# Mutations in a minibinder against an Ereboglobus carrier domain-containing protein

The target is a carrier domain-containing protein from Ereboglobus, possibly a single domain of it.

Target sequence: MSPQQPDTNPSEKLSRYEPEVREAYARYCETGDVDAVQIVIIAMVREHLPKPSDAPITDEQKLVEDLGYDSLAVAEVVFAIEDTFGLRIETSEIMQISTVGSLKEFIAKKLGPKNE

Starting binder sequence: SLPLLPLLIPLMPYLVIFYSKEGEDLSPEEIKKHFEEVVEILRERATPKEREKFAKFRKKVRERLEKLPGSSGRKYSAEEVQEVAEEVLEEMLQ

Backbone model:
Amino acid sequence: MSPQQPDTNPSEKLSRYEPEVREAYARYCETGDVDAVQIVIIAMVREHLPKPSDAPITDEQKLVEDLGYDSLAVAEVVFAIEDTFGLRIETSEIMQISTVGSLKEFIAKKLGPKNE
Amino acid sequence: SLPLLPLLIPLMPYLVIFYSKEGEDLSPEEIKKHFEEVVEILRERATPKEREKFAKFRKKVRERLEKLPGSSGRKYSAEEVQEVAEEVLEEMLQ
């Protein structure tokens, strides 16, 4: 019920990503599958790596110290997530994101579950 | 493309701050203030498409800076950052 207004073309939004990622986004849009959001977030974190890599990305890794992000890259991946999922993340909250796991947890909180 | 250029003008000084050794001399409080200013510009003055283009621009700048002789990471001069940014911009506008 809550996400009843996808007014953009989902396949166009993530067209540069692999089919698995696009399918996960579609599952989220169709069913609210929050676990599918995790797949999309990891893909976006990988897309914003300063050096392309197929290495596994784990929750314990720090965006800056372990994955090589600079501050601008952190902001950019957060904005990409905002734009994809229709979220708003305060600047003070962006500055508190340090690990992949903290990013995933923060986004999950923003998307739901809304116990209302 | 023309949509990138208006956004780049206010953001270029911040690119220099975050990638040059001059920026490494700033206090944590100054870095935080500049980060907040960049976030405000990107949030309030750019569409999602423009933010995406800036992200691609920034990534190309960083990639090229990392290939400069004798340097890696954050020890670029302001001049090096500016020159690389101009080169990348020209390539993206073609």

Every structure and binding outcome described here is computed, not measured.

Step 1. A55S/K59Q alters binder helix 4, where A55 rests against target E76, and K59 contacts target P50 and hydrogen-bonds to the backbone of E47 and L49. The pair is predicted to be neutral, and the starting design remains the parent sequence. S55 adds hydrogen bonds to target H48 and E76, while Q59 keeps only the E47 bond, so gains and losses may cancel.

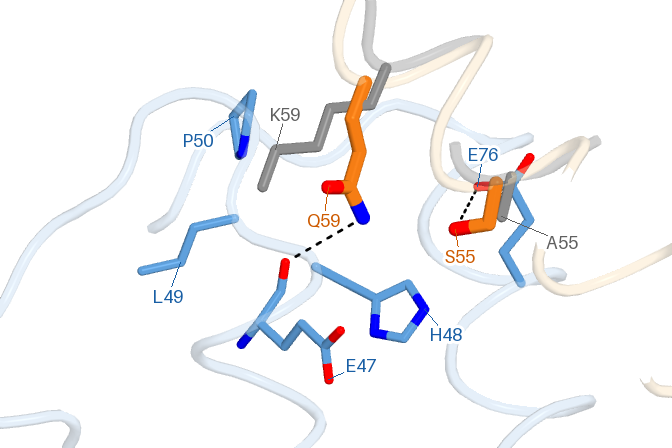
A55S and K59Q near target E47, H48, L49, P50 and E76, with old side chains gray, new ones orange and target residues blue. Throughout, dashed lines are the polar contacts of just the one model drawn; the text follows the consensus of the predictions, so the two can differ.

Step 2. In R43A/E52Q, the original R43 of helix 3 lies against target F79 and R88, forms a salt bridge with E82 and hydrogen-bonds to the I89 backbone. E52 of helix 4 pairs with target R16. The mutations are expected to reduce affinity. A43 retains only F79 and Q52 has no steady partner, so the lost charge pairs are a likely cause.

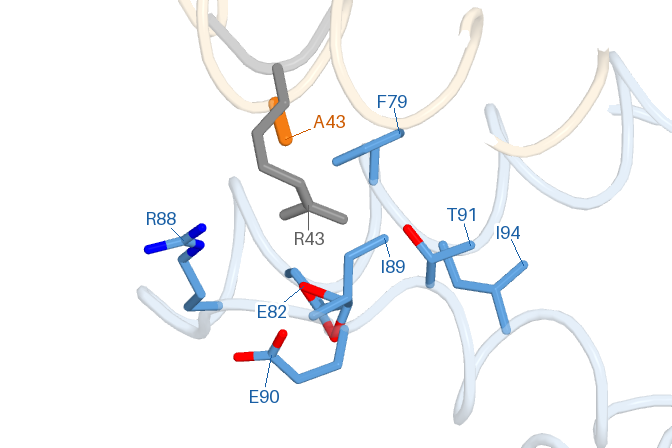
R43A near target F79, E82, R88 and I89.

Step 3. L42W/E63D replaces a helix 3 leucine touching target F79 and a helix 4 glutamate that grazes target P50. This is predicted to be harmful. W42 reaches target E76 as well as F79, D63 makes no lasting contact, and binder K59 loses its bond to target L49. The bulky indole may fit poorly, although its effect is not isolated.

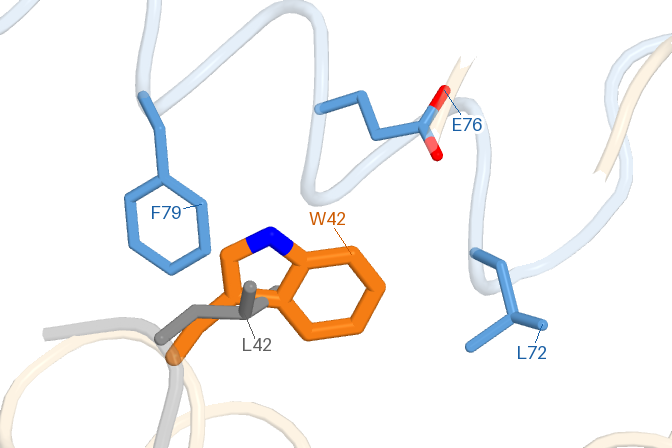
L42W near target L72, E76 and F79.

Step 4. Y19D/R43H changes Y19 of helix 1, which hydrogen-bonds to target D70, and the arginine paired with target E82. The result is predicted to be deleterious. D19 bonds to target S71 but puts a negative charge beside D70, while H43 trades the salt bridge for a hydrogen bond and loses the I89 backbone. Both repulsion and weaker pairing could contribute.

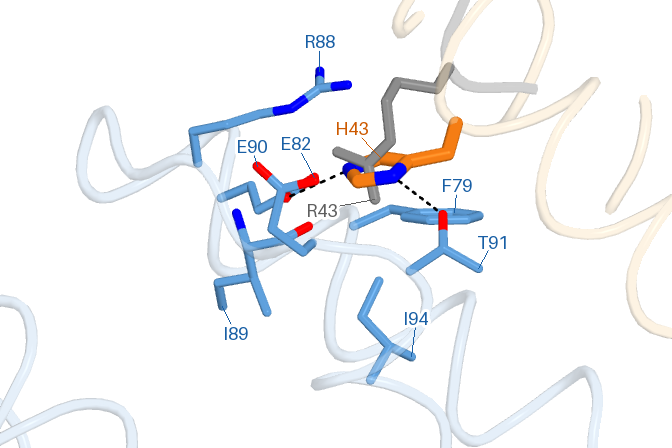
R43H near target F79, E82, R88 and I89.

Step 5. V39N/K56E involves V39, seated against target F79 and T91 from helix 3, and K56 of helix 4, which has no steady partner. Affinity is expected to fall sharply, and no reliable complex is predicted. Asparagine probably suits this largely nonpolar site poorly, and E56 adds negative charge near an acidic target.

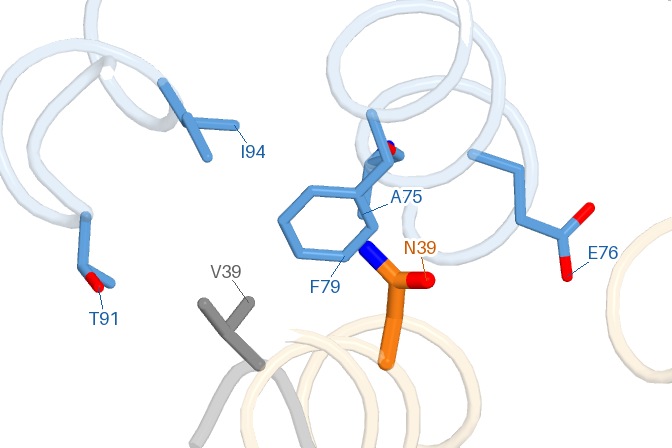
V39N near target A75, F79, T91 and I94.

Step 6. E52L/F54P replaces the partner of target R16 and a helix 4 phenylalanine that brushes target E76. The combination is predicted to be harmful. Neither new residue engages the target, and binder Y19 loses target D70. Leucine cannot form the salt bridge, and proline may distort the helix.

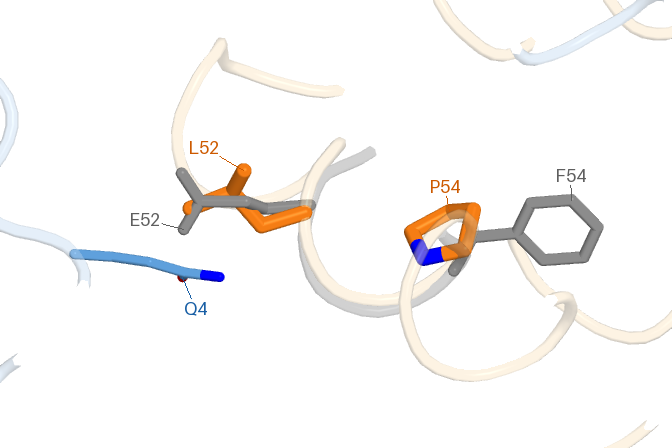
E52L and F54P, shown with target Q4.

Step 7. R51Y/R58Y substitutes two helix 4 arginines. R51 touches target F79 and pairs with D83, while R58 lies along target L72 and A73 and pairs with D70 and E76. The change is predicted to be strongly deleterious, leaving the binding mode uncertain. Tyrosines cannot balance these carboxylates, which probably explains the loss.

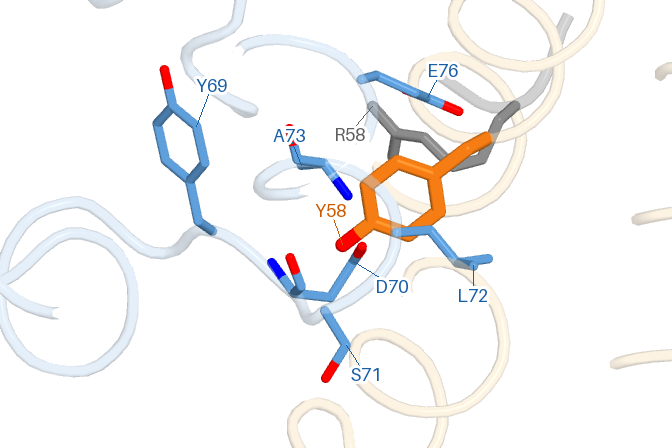
R58Y near target D70, L72, A73 and E76.

Step 8. I9E/L89K puts charges in helices 1 and 5, at positions without steady target contacts. It is predicted to be harmless but brings no gain, and the parent sequence is kept. The new residues also stay clear of the target, consistent with the unchanged outcome.

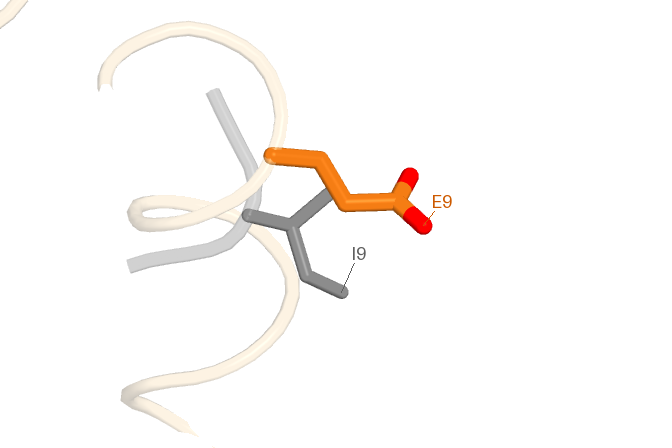
I9E, with no target residue close enough to be drawn.

Step 9. K59M/R74K changes the lysine bonded to the backbone of target E47 and L49, and a loop arginine with no steady partner. The pair is predicted to be beneficial and becomes the parent sequence. M59 only skims target E47, H48 and L49, and K74 stays off the interface. The contacts do not explain the gain, but the lysine's hydrogen bonds appear dispensable.

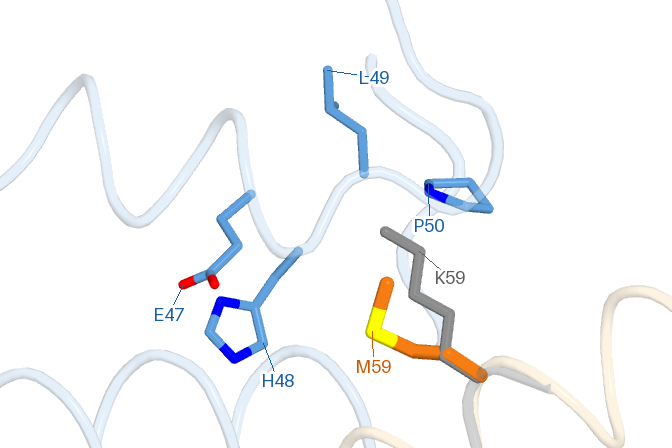
K59M near target E47, H48, L49 and P50.

Step 10. K32H/R58F alters K32 of helix 3, which leans on target M95, and the arginine bridging target D70 and E76. A large reduction in affinity is expected, with no dependable placement of the binder. As in step 7, an aromatic ring at position 58 presumably cannot replace the charge, though H32 may share responsibility.

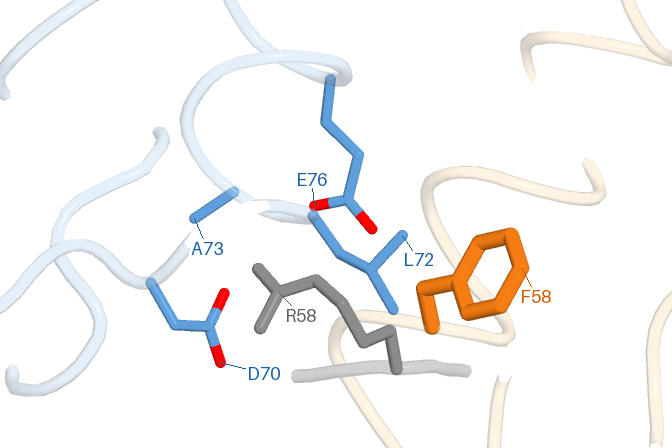
R58F near target D70, L72, A73 and E76.

Step 11. In E36N/A55L, the original residues contact target T91 from helix 3 and target E76 from helix 4, respectively. The mutations are predicted to be very harmful. N36 keeps T91 and L55 touches target H48 and E76, but binder F35 loses target T91. Since serine was tolerated at position 55 in step 1, leucine may be too large and shift the helices.

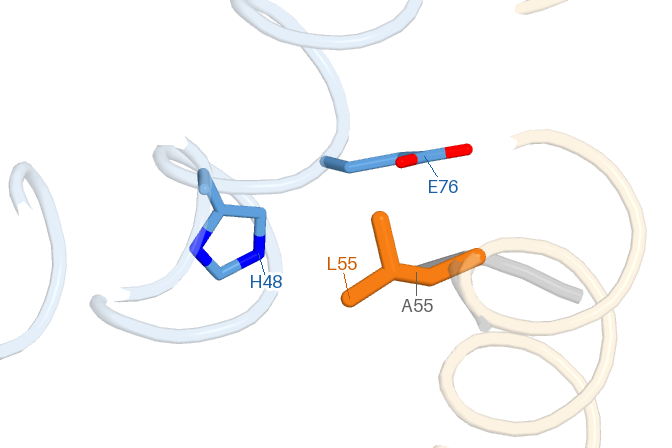
A55L near target H48 and E76.

Step 12. F18I/L42E replaces a helix 1 ring resting on target L72 and the leucine against target F79. This step is expected to reduce affinity. I18 contacts target D70 instead, and binder Y14 and V38 meet L72. E42 still touches F79 but sits close to target E76, where like charges probably repel.

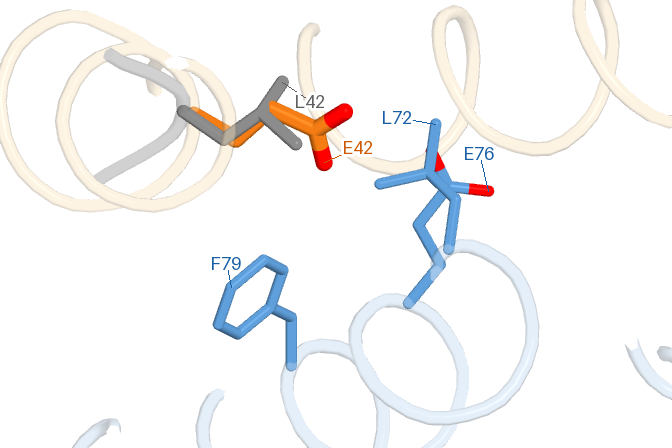
L42E near target L72, E76 and F79.

Step 13. K32F/R43K changes the lysine on target M95 and the arginine paired with target E82. It is predicted to be strongly deleterious, and the modelled complex is unreliable. K43 keeps the charge but may lack the reach and hydrogen-bonding geometry of arginine. The ring at position 32 could also be at fault.

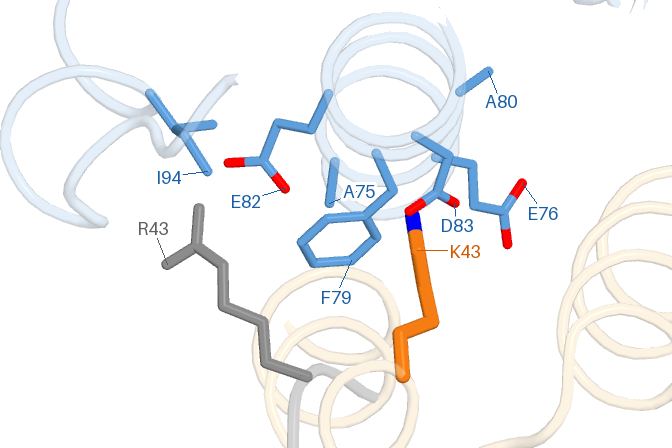
R43K near target F79, E82 and D83.

Step 14. L42R/R43M exchanges helix 3 neighbors that both contact target F79, with R43 also engaging target E82 and I89. Affinity is expected to drop steeply, and no clear binding mode emerges. Methionine cannot pair with E82, and moving the charge to the hydrophobic position 42 apparently does not compensate.

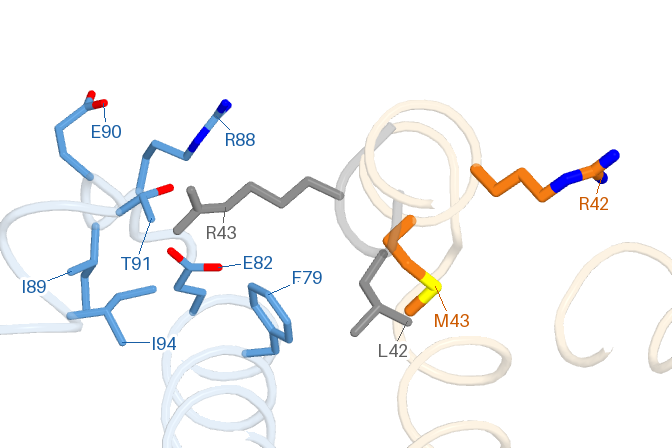
L42R and R43M near target F79, E82, R88 and I89.

Step 15. K32E/E63K reverses the charges of the lysine on target M95 and of E63, which now has no steady partner. The swap is predicted to be severely harmful, with the binder's position left uncertain. E32 may be repelled by the acidic target surface. Every tested replacement of K32 accompanies a large predicted loss, though always with a second mutation.

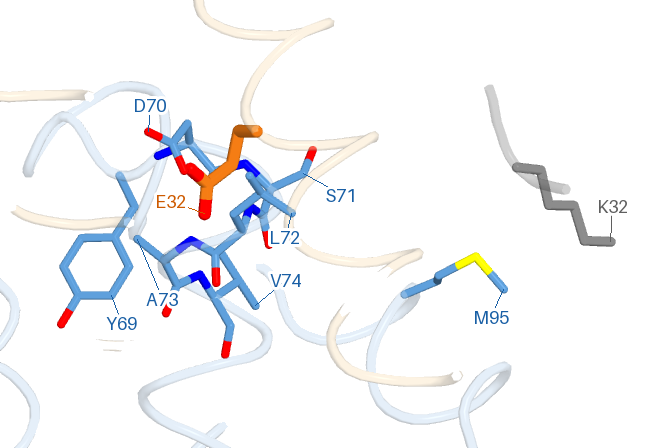
K32E near target D70, S71 and M95.

Step 16. L42F/R43H again changes the leucine on target F79 and the arginine bonded to target E82 and I89. The outcome is predicted to be strongly deleterious. F42 still meets F79, and H43 hydrogen-bonds to target E82 and R88, but the salt bridge and backbone bond disappear. As in step 4, histidine seems an inadequate substitute, and F42 may add crowding.

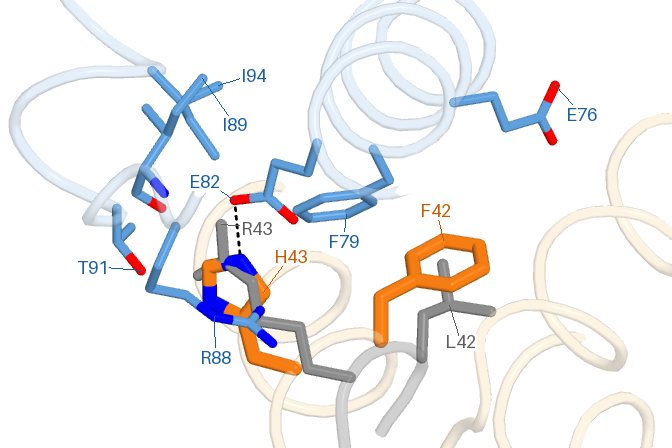
L42F and R43H near target F79, E82, R88 and I89.

Step 17. V38F/E63R changes a helix 3 valine that only grazes target L72, and the unpartnered E63. These mutations are expected to enhance affinity and are carried into the parent sequence. F38 settles against L72, as does binder Y19. R63 hydrogen-bonds to the backbone of target L49 and P50 and rests on P52. Fuller burial of L72 and a new hold on this loop are both plausible causes.

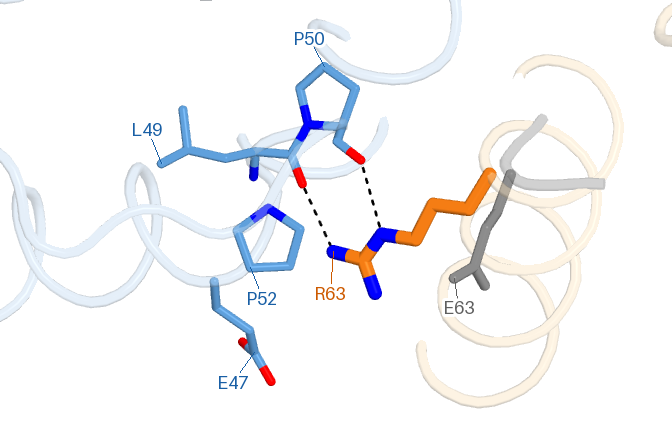
E63R near target L49, P50 and P52.

Step 18. F38M/R51Q replaces the ring on target L72 and the arginine that touches target F79 and pairs with D83. A large loss of affinity is predicted. M38 keeps L72 and Q51 keeps F79, but the D83 salt bridge is gone and binder F18 leaves target S71. The missing charge is a likely cause, perhaps compounded by the more flexible methionine.

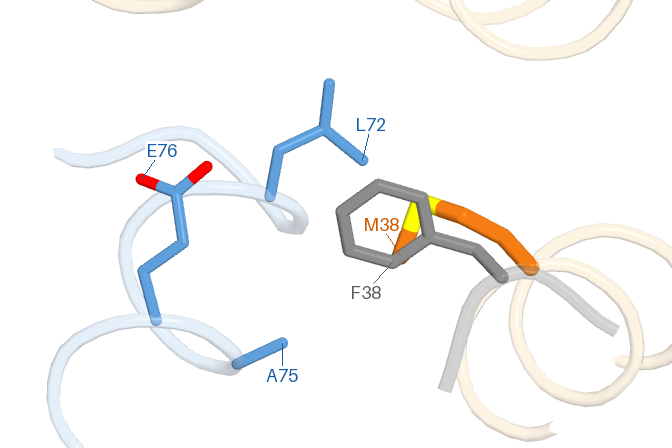
F38M near target L72, A75 and E76.

The best design is the product of step 17 and carries V38F/K59M/E63R/R74K. It is predicted to bind far better than the starting design, with a confidently modelled interface in which binder M59 rests on target H48 and binder K49 pairs with target E12.

Final binder sequence: SLPLLPLLIPLMPYLVIFYSKEGEDLSPEEIKKHFEEFVEILRERATPKEREKFAKFRMKVRRRLEKLPGSSGKKYSAEEVQEVAEEVLEEMLQ

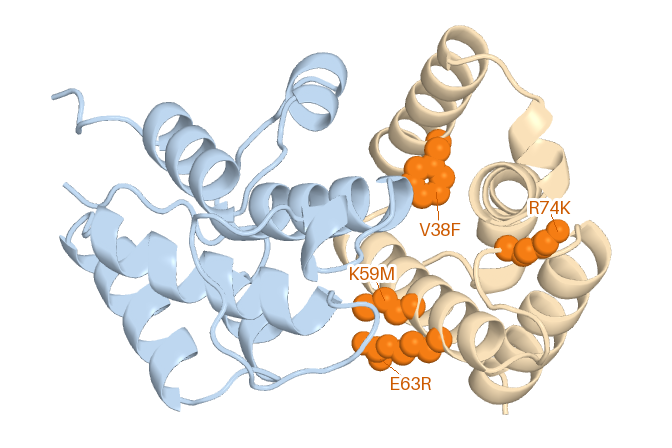
The final complex, with the target pale blue, the binder pale orange and side chains that differ from the start as orange spheres.

The predictions favor a hydrophobic center bordered by positive charge, although mutations were always paired and individual roles are inferred. At the center, binder F18 and F38 cover target L72, F35 lies across target A75, T91, I94 and M95, and the aliphatic V39 and L42 meet target F79. Around it, arginine is favored at binder position 43 for target E82, at 51 for D83, and at 58 for D70 and E76. The untested R62 also pairs with D70. Binder Y19, K32 and E52 are best retained opposite target D70, M95 and R16, while M59 and R63 suit the target's H48 to P52 stretch.

The predictions disfavor replacing R43, R51 or R58, adding acidic residues near target D70 or E76, placing polar residues at binder positions 39 or 42, putting bulkier side chains at 42 or anything as large as leucine at 55, and introducing proline into helix 4.